# A minibinder for an aromatic and cationic site on a helix-turn-helix protein

A site that combines aromatic rings with positive charges poses a double problem: a partner must shield the rings from water while giving the nearby charged groups suitable company. Here the site belongs to a helix-turn-helix transcriptional regulator from Bilophila, and the partner is a helical minibinder of 81 residues. All structures and binding outcomes described here are predicted by computation, not measured.

Target sequence, possibly one domain of the protein: MNTLVLLINQMGLTPAEAARRTGIAYATVWRHCNGTRAISAEDAVRYERGLGISRHLLRPDLWATPVSSVNAGGHS

Starting binder: SPEEEEENEVMREILEAYGKGLSEEELIAAVKKILEAHGLGDAVPEASELIRKLYNGKVSVDEFVDRLERIVREAIERKHQ

A model of the two together, with the target as the first chain:
């Protein structure tokens, strides 16, 4: 199960609701959830803006997340 | 926009039908009903041909979704002209 699916499920959102809140086309969200397309940098920002999901979680290869000495397993 | 919302609704209905694991002919029939319900019946021939290509391995799932999105978007644009 990919990170996006885990996060939207934890929020109680369907992919359709995620698409509405982010402005990302439903078909694109569908492909992200099914793993048939990687999340672009632009869409990761849109997920963060619309859902509050950290873009660092969706694309850790694109954004370095400072590691906190207080909680190494926390939000990255 | 209302047209983006309509596109999203149509795509959701079709992709949910696809996810049920329907046969080629069952999916074509479902998509026909979905498109006609939205006033997009002129898109049925093109959508049907694309579904046949998918089931015959001529296009990937990603290509299928990309082309289907274009078919639906263009049909919605025609409807509102």
């Amino acid at each position: 199960m990919n990170t996006l699916v885990l996060l939207i499920n934890q929020m109680g959102l369907t992919p359709a609701e995620a698409a509405r809140r982010t402005g990302i086309a439903y078909a694109t969200v569908w492909r992200h959830c099914n793993g048939t397309r990687a999340i672009s940098a632009e869409d990761a920002v849109r997920y963060e803006r619309g859902l509050g999901i950290s873009r660092h979680l969706l694309r850790p290869d694109l954004w370095a997340t400072p590691v906190s000495s207080v909680n190494a397993g926390g939000h990255s | 926009s209302p047209e983006e919302e309509e596109e999203n609704e149509v795509m959701r209905e079709i992709l949910e039908a696809y996810g049920k694991g329907l046969s080629e002919e069952e999916l074509i029939a479902a998509v026909k009903k979905i498109l006609e319900a939205h006033g997009l019946g002129d898109a049925v021939p093109e959508a049907s041909e694309l579904i046949r290509k998918l089931y015959n391995g001529k296009v990937s799932v990603d290509e299928f979704v990309d082309r289907l999105e274009r078919i639906v978007r263009e049909a919605i644009e025609r409807k509102h002209q």

The target presents Tyr26, Ala27, Trp30 and Arg31 on a helix, followed by Thr36 and Arg37 in a loop. From the binder's first helix, Asn8, Arg12 and Leu15 meet Tyr26, while Leu15 and Tyr18 lie against Trp30. Its fourth helix brings Val61 and Val65 to Trp30, and Asp62, Asp66 and Glu69 to Arg31. Each candidate is made from, and compared with, the best design so far, called the parent. All swaps are in the binder.

## Glutamate in place of Gly19, lysine in place of Asn56

This pair is computed to be favorable, and the candidate becomes the parent. Gly19, on the first helix, makes no steady contact, whereas glutamate lies against the target's Trp30 and hydrogen-bonds to it. An indole suits this side chain, offering a flat face to its methylenes and an NH to its carboxylate. Position 56 stays clear of the target, so Glu19 is the likelier contributor, though it is not tested alone.

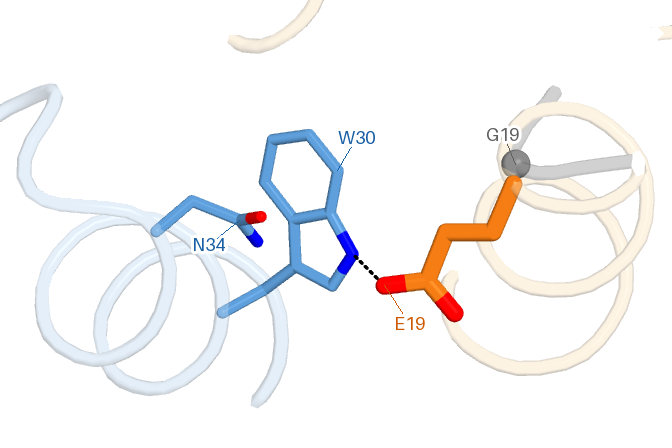
Glutamate (orange) in place of Gly19 (gray), with the target's Trp30 and Asn34 in blue. The close-ups each come from a single predicted structure, whose polar contacts are dashed; the text counts only contacts that most of the models share.

## Serine in place of Ala37, leucine in place of Val61

The change is computed to be favorable, and both swaps are carried forward. Val61 touches only the target's Trp30; the longer leucine also reaches Thr36. Position 37, on the second helix, has no lasting contact before or after. Wider nonpolar coverage may help, but the effects of the two swaps cannot be separated here.

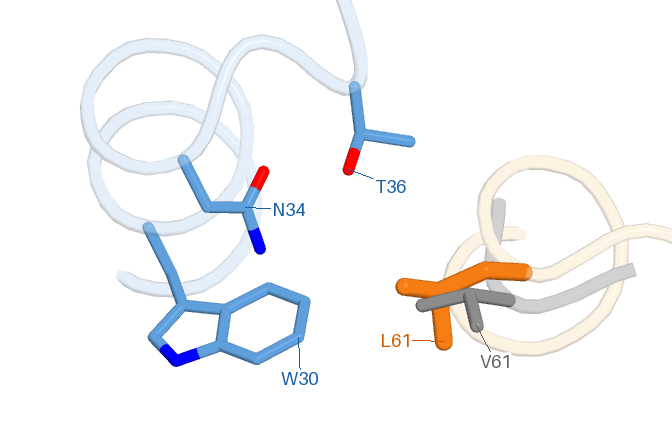
Leucine in place of Val61, beside the target's Trp30, Asn34 and Thr36.

## Lysine in place of Arg12, asparagine in place of Leu61

This candidate is computed to be strongly unfavorable. Lysine keeps the contact with the target's Tyr26 and adds Ala16, but asparagine lets go of Trp30 and Thr36, and the binder's Val65 leaves Ala27. A polar amide is probably a poor substitute for hydrocarbon beside the indole.

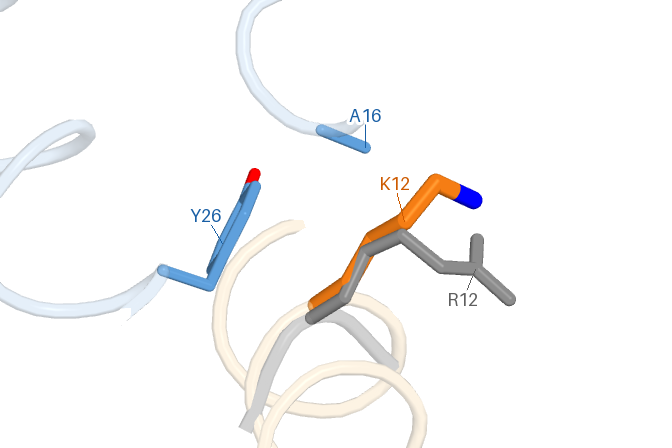
Lysine in place of Arg12, with the target's Ala16 and Tyr26.

## Valine in place of Leu15, alanine in place of Leu61

Shortening both leucines is computed to be unfavorable. Leu15 spans the target's Tyr26, Ala27 and Trp30, whereas valine misses Ala27, and Ala61 only grazes Trp30. The binder's Tyr18 and Glu19 also stop resting against that ring. New contacts appear elsewhere, but apparently do not make up for a less enclosed tryptophan.

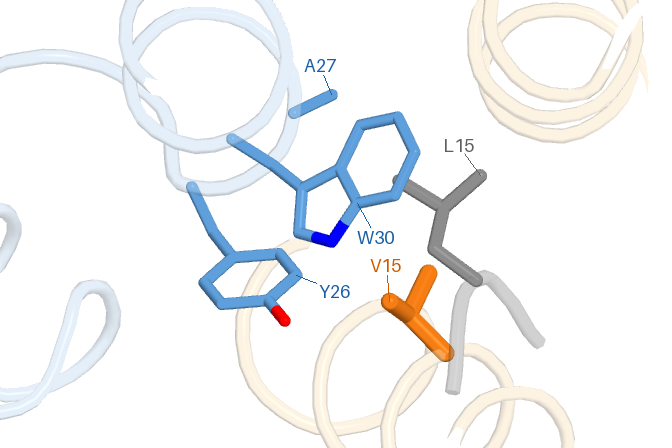
Valine in place of Leu15, with the target's Tyr26, Ala27 and Trp30.

## Arginine in place of Leu15, glutamate in place of Asp66

Together these swaps are computed to be markedly unfavorable. Arg15 still touches both target rings but loses Ala27, and the binder's Glu19 and Leu61 disengage from Trp30, although its Met11 moves in. Glu66 keeps the salt bridge to the target's Arg31 and loses the one to Arg37. Both a charge in the nonpolar center and reduced ion pairing could contribute.

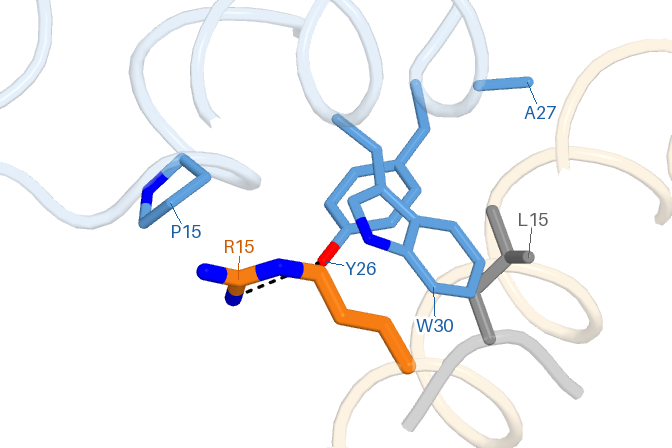
Arginine in place of Leu15, among the target's Pro15, Tyr26, Ala27 and Trp30.

## Glycine in place of Glu19, glutamine in place of Glu69

The result is computed to be unfavorable by a wide margin. Glycine gives up the hydrogen bond and the packing at the target's Trp30, and the binder's Leu15 slips off Ala27. Neutral Gln69 forfeits the salt bridge to Arg31 and merely brushes the surface. The loss fits a useful role for Glu19, though either swap could be responsible.

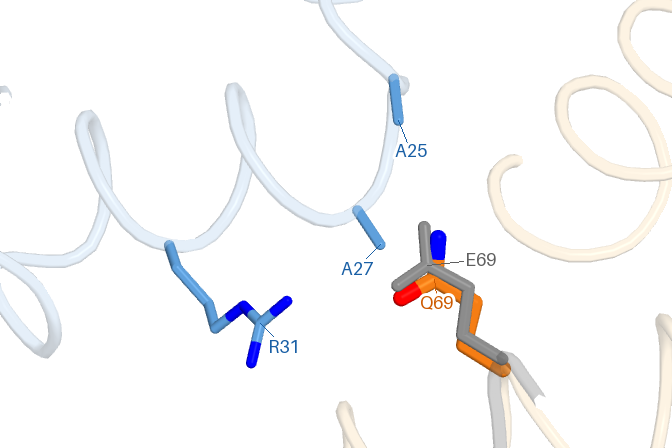
Glutamine in place of Glu69, near the target's Ala25, Ala27 and Arg31.

## Lysine in place of Met11, glutamate in place of Asp66

This combination is computed to be strongly unfavorable. No reliable bound arrangement emerges, so there are no new contacts to interpret. In the parent, Met11 skims the target's Tyr26 and Ala27, and Asp66 pairs with Arg31 and Arg37. Lysine would bring positive charge toward an already cationic site, and glutamate might misplace the carboxylate.

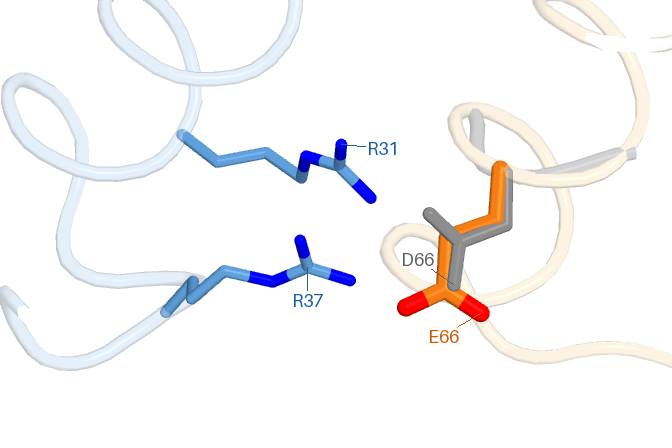
Glutamate in place of Asp66, laid onto the parent's pose beside the target's Arg31 and Arg37.

## Isoleucine in place of Val59, methionine in place of Glu69

These swaps are computed to be favorable, and both pass into the new parent. Met69 trades a salt bridge with the target's Arg31 for nonpolar contact with Ala27. The binder's Met11 also settles against Ala27, while Val65 leaves Trp30. Since Asp62 and Asp66 still pair with Arg31, covering the alanine may be worth more than another acid. Loop position 59 makes no steady contact, but an indirect effect remains possible.

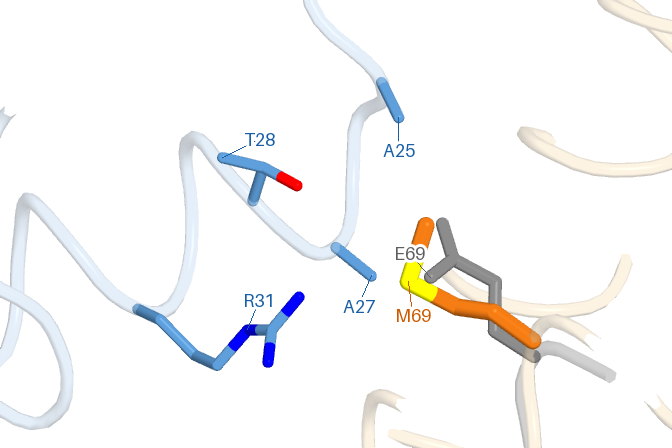
Methionine in place of Glu69, with the target's Ala25, Ala27, Thr28 and Arg31.

## Glutamine in place of Asn8, methionine in place of Arg12

The candidate is computed to be unfavorable. Gln8 preserves the hydrogen bond to the backbone of the target's Tyr26, but its packing shifts from that residue to Ala25. Met12 touches Tyr26, as arginine does. The shorter amide may be better at bonding and packing at once, although losing the arginine could also matter.

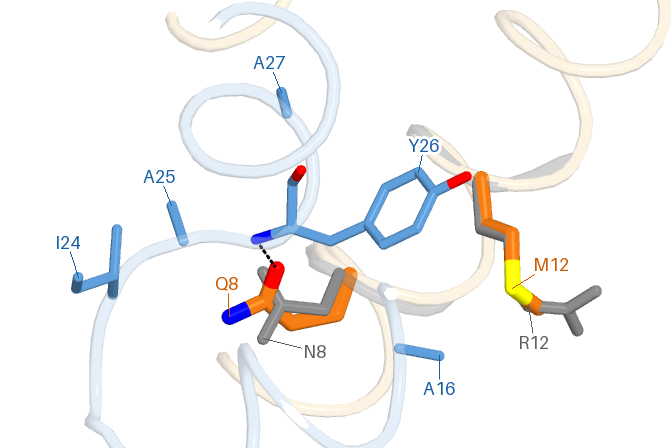
Glutamine in place of Asn8 and methionine in place of Arg12, around the target's Ala16, Ala25 and Tyr26.

## Glutamate in place of Asp66, glutamine in place of Met69

This pairing is computed to be highly unfavorable. Glu66 forms neither of the aspartate's salt bridges and scarcely reaches the target's Arg31, while Gln69 remains against Ala27. The binder also loses the Leu15 contact with Ala27 and the backbone hydrogen bond between Asp62 and Arg31. The charge at position 66 is unchanged, which suggests that its placement matters, though the more polar residue at 69 may share the cost.

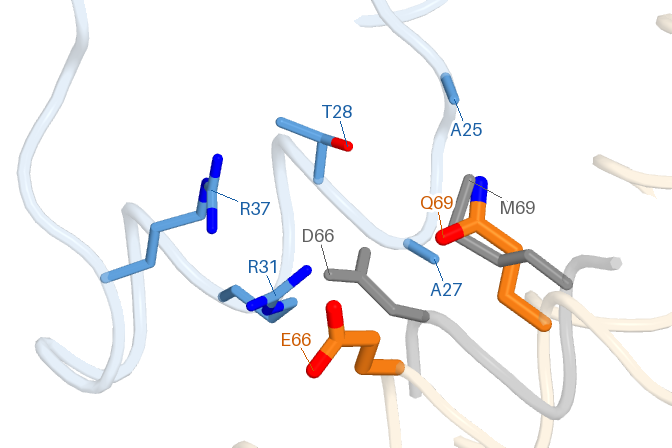
Glutamine in place of Met69 and glutamate in place of Asp66, with the target's Ala27, Arg31 and Arg37.

## Tryptophan in place of Arg12, isoleucine in place of Glu19

The two swaps are computed to be sharply unfavorable, and the complex cannot be modelled with confidence. Isoleucine cannot supply Glu19's hydrogen bond to the target's Trp30, and a rigid indole might crowd Tyr26 where flexible Arg12 fits. Both explanations rest only on the parent's structure.

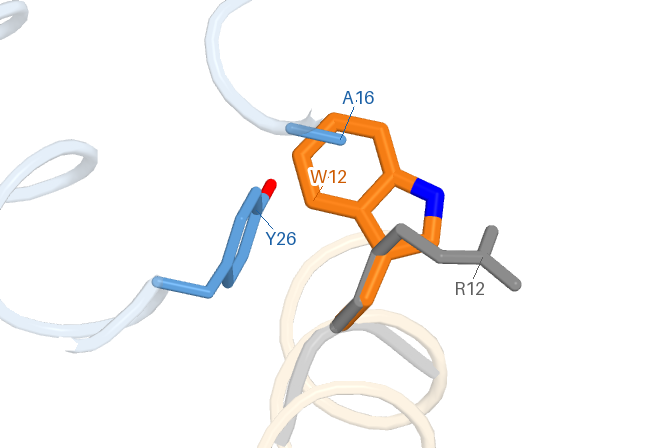
Tryptophan in place of Arg12, superimposed on the parent's pose near the target's Ala16 and Tyr26.

## Lysine in place of Ile28, valine in place of Leu61

Here the change is computed to be about neutral, and the parent is retained. Position 28, on the second helix, has no steady target contact either way. Valine now reaches both Trp30 and Thr36 of the target; the binder's Val65 regains Trp30 as Asp62 loses Thr36. In this setting either aliphatic residue seems adequate, a caution against crediting the earlier gain to leucine alone.

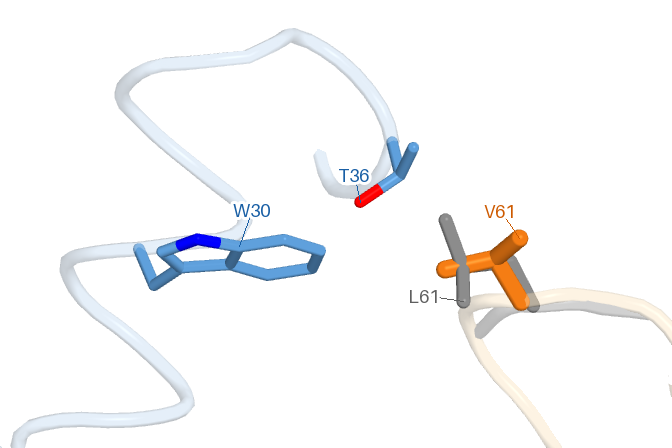
Valine in place of Leu61, beside the target's Trp30 and Thr36.

## Phenylalanine in place of Leu15, serine in place of Met69

This candidate is computed to be very unfavorable. Phenylalanine meets the same target residues as leucine, so its contacts reveal no defect. Serine, however, hardly touches the target's Ala27, and the binder's Met11 withdraws from it too. Uncovering the alanine is a plausible cost, as is fitting a bulkier ring into the center.

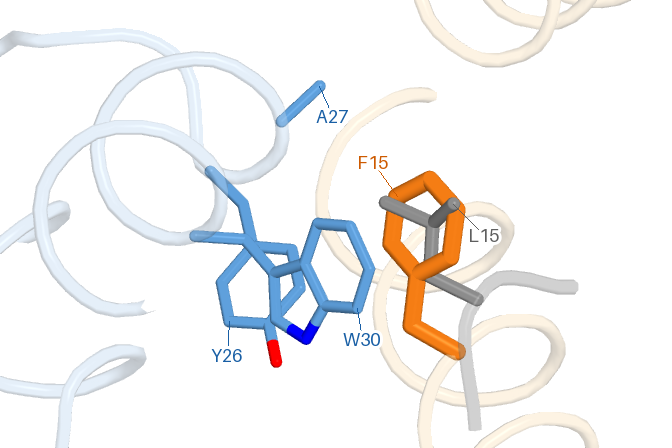
Phenylalanine in place of Leu15, with the target's Tyr26, Ala27 and Trp30.

## Phenylalanine in place of Leu15, leucine in place of Glu19

The outcome is computed to be strongly unfavorable, with no trustworthy placement of the binder. Leucine lacks the carboxylate that bonds to the target's Trp30 in the parent, and phenylalanine may disturb the fit between Tyr26 and Trp30. Simply adding nonpolar surface does not appear to satisfy these rings.

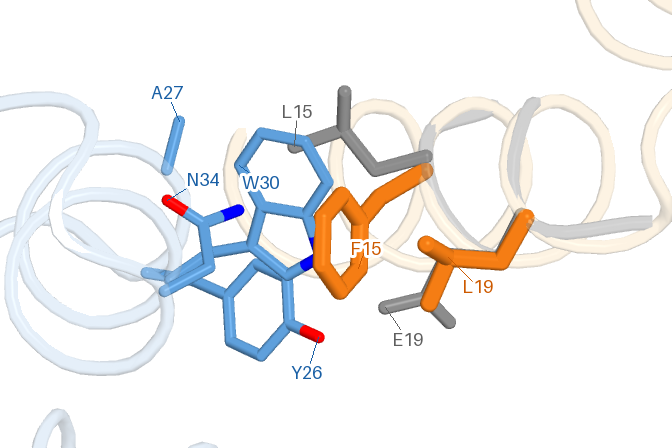
Phenylalanine in place of Leu15 and leucine in place of Glu19, laid onto the parent's pose with the target's Tyr26, Ala27, Trp30 and Asn34.

## Glutamine in place of Asn8, valine in place of Leu61

Taken together, the swaps are computed to be unfavorable. Gln8 again keeps its hydrogen bond to the target's Tyr26 backbone while leaning on Ala25, and Val61 maintains contact with Trp30 and Thr36. Because valine is tolerated in the neutral candidate, and both glutamine-bearing designs at position 8 fall behind, the longer amide is the likelier cause.

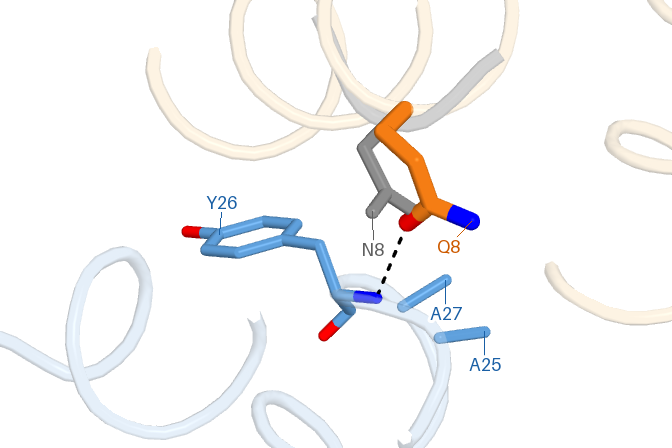
Glutamine in place of Asn8, near the target's Ala25, Tyr26 and Ala27.

## Methionine in place of Val65, leucine in place of Asp66

This pair is computed to be heavily unfavorable and yields no dependable complex. In the parent, Val65 fits against the target's Ala27 and Arg31, where methionine may be too long. Leucine cannot replace Asp66's salt bridges to Arg31 and Arg37. The share of each swap is unknown.

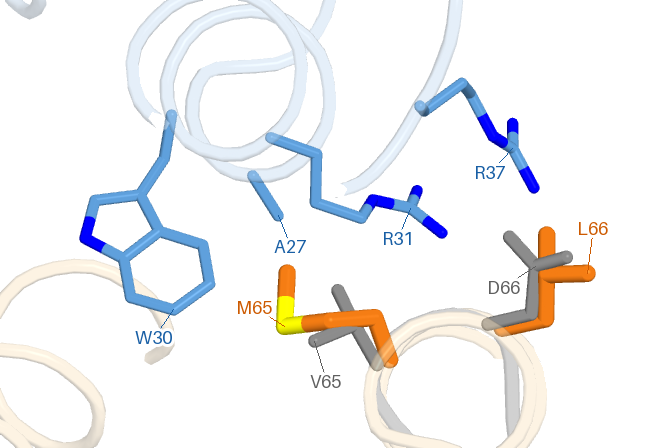
Methionine in place of Val65 and leucine in place of Asp66, overlaid on the parent's pose with the target's Ala27, Trp30, Arg31 and Arg37.

## The resulting design and what the site asks for

The best design is the candidate that introduces Ile59 and Met69, and it inherits Glu19, Ser37, Lys56 and Leu61. It is computed to be far more favorable than the start, and its interface is predicted with confidence.

Final binder: SPEEEEENEVMREILEAYEKGLSEEELIAAVKKILESHGLGDAVPEASELIRKLYKGKISLDEFVDRLMRIVREAIERKHQ

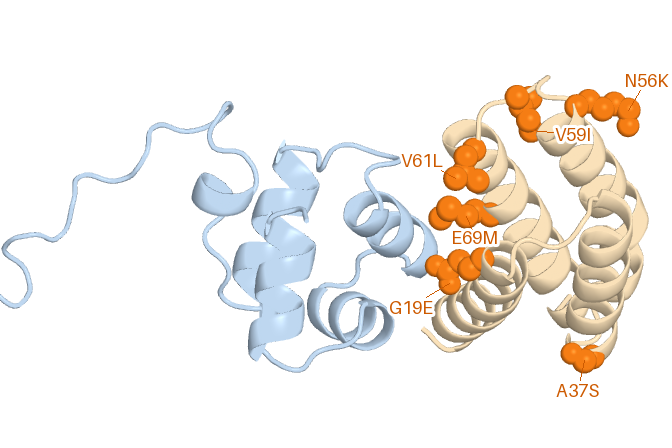
The whole final complex, with the target pale blue, the binder pale orange and the side chains that differ from the start as orange spheres.

The predictions favor a fitted aliphatic center on the binder: leucine at 15 across the target's Tyr26, Ala27 and Trp30, leucine or valine at 61 beside Trp30 and Thr36, and Val65 and methionines at 11 and 69 around Ala27. The binder's Arg12 and Tyr18 flank the target's rings.

Around that center they favor polar groups of particular reach: asparagine at 8 for the Tyr26 backbone, glutamate at 19 for Trp30, and aspartate at 66, alongside the unvaried Asp62, for Arg31 and Arg37.

Since swaps come in pairs, the preferences at single positions are inferences. With that limit, the predictions argue against a smaller, charged or aromatic residue at 15, a tiny or polar one at 61, serine or glutamine at 69, removing the acid at 19 or 66, and lengthening the side chain at 8 or 66 by even one methylene.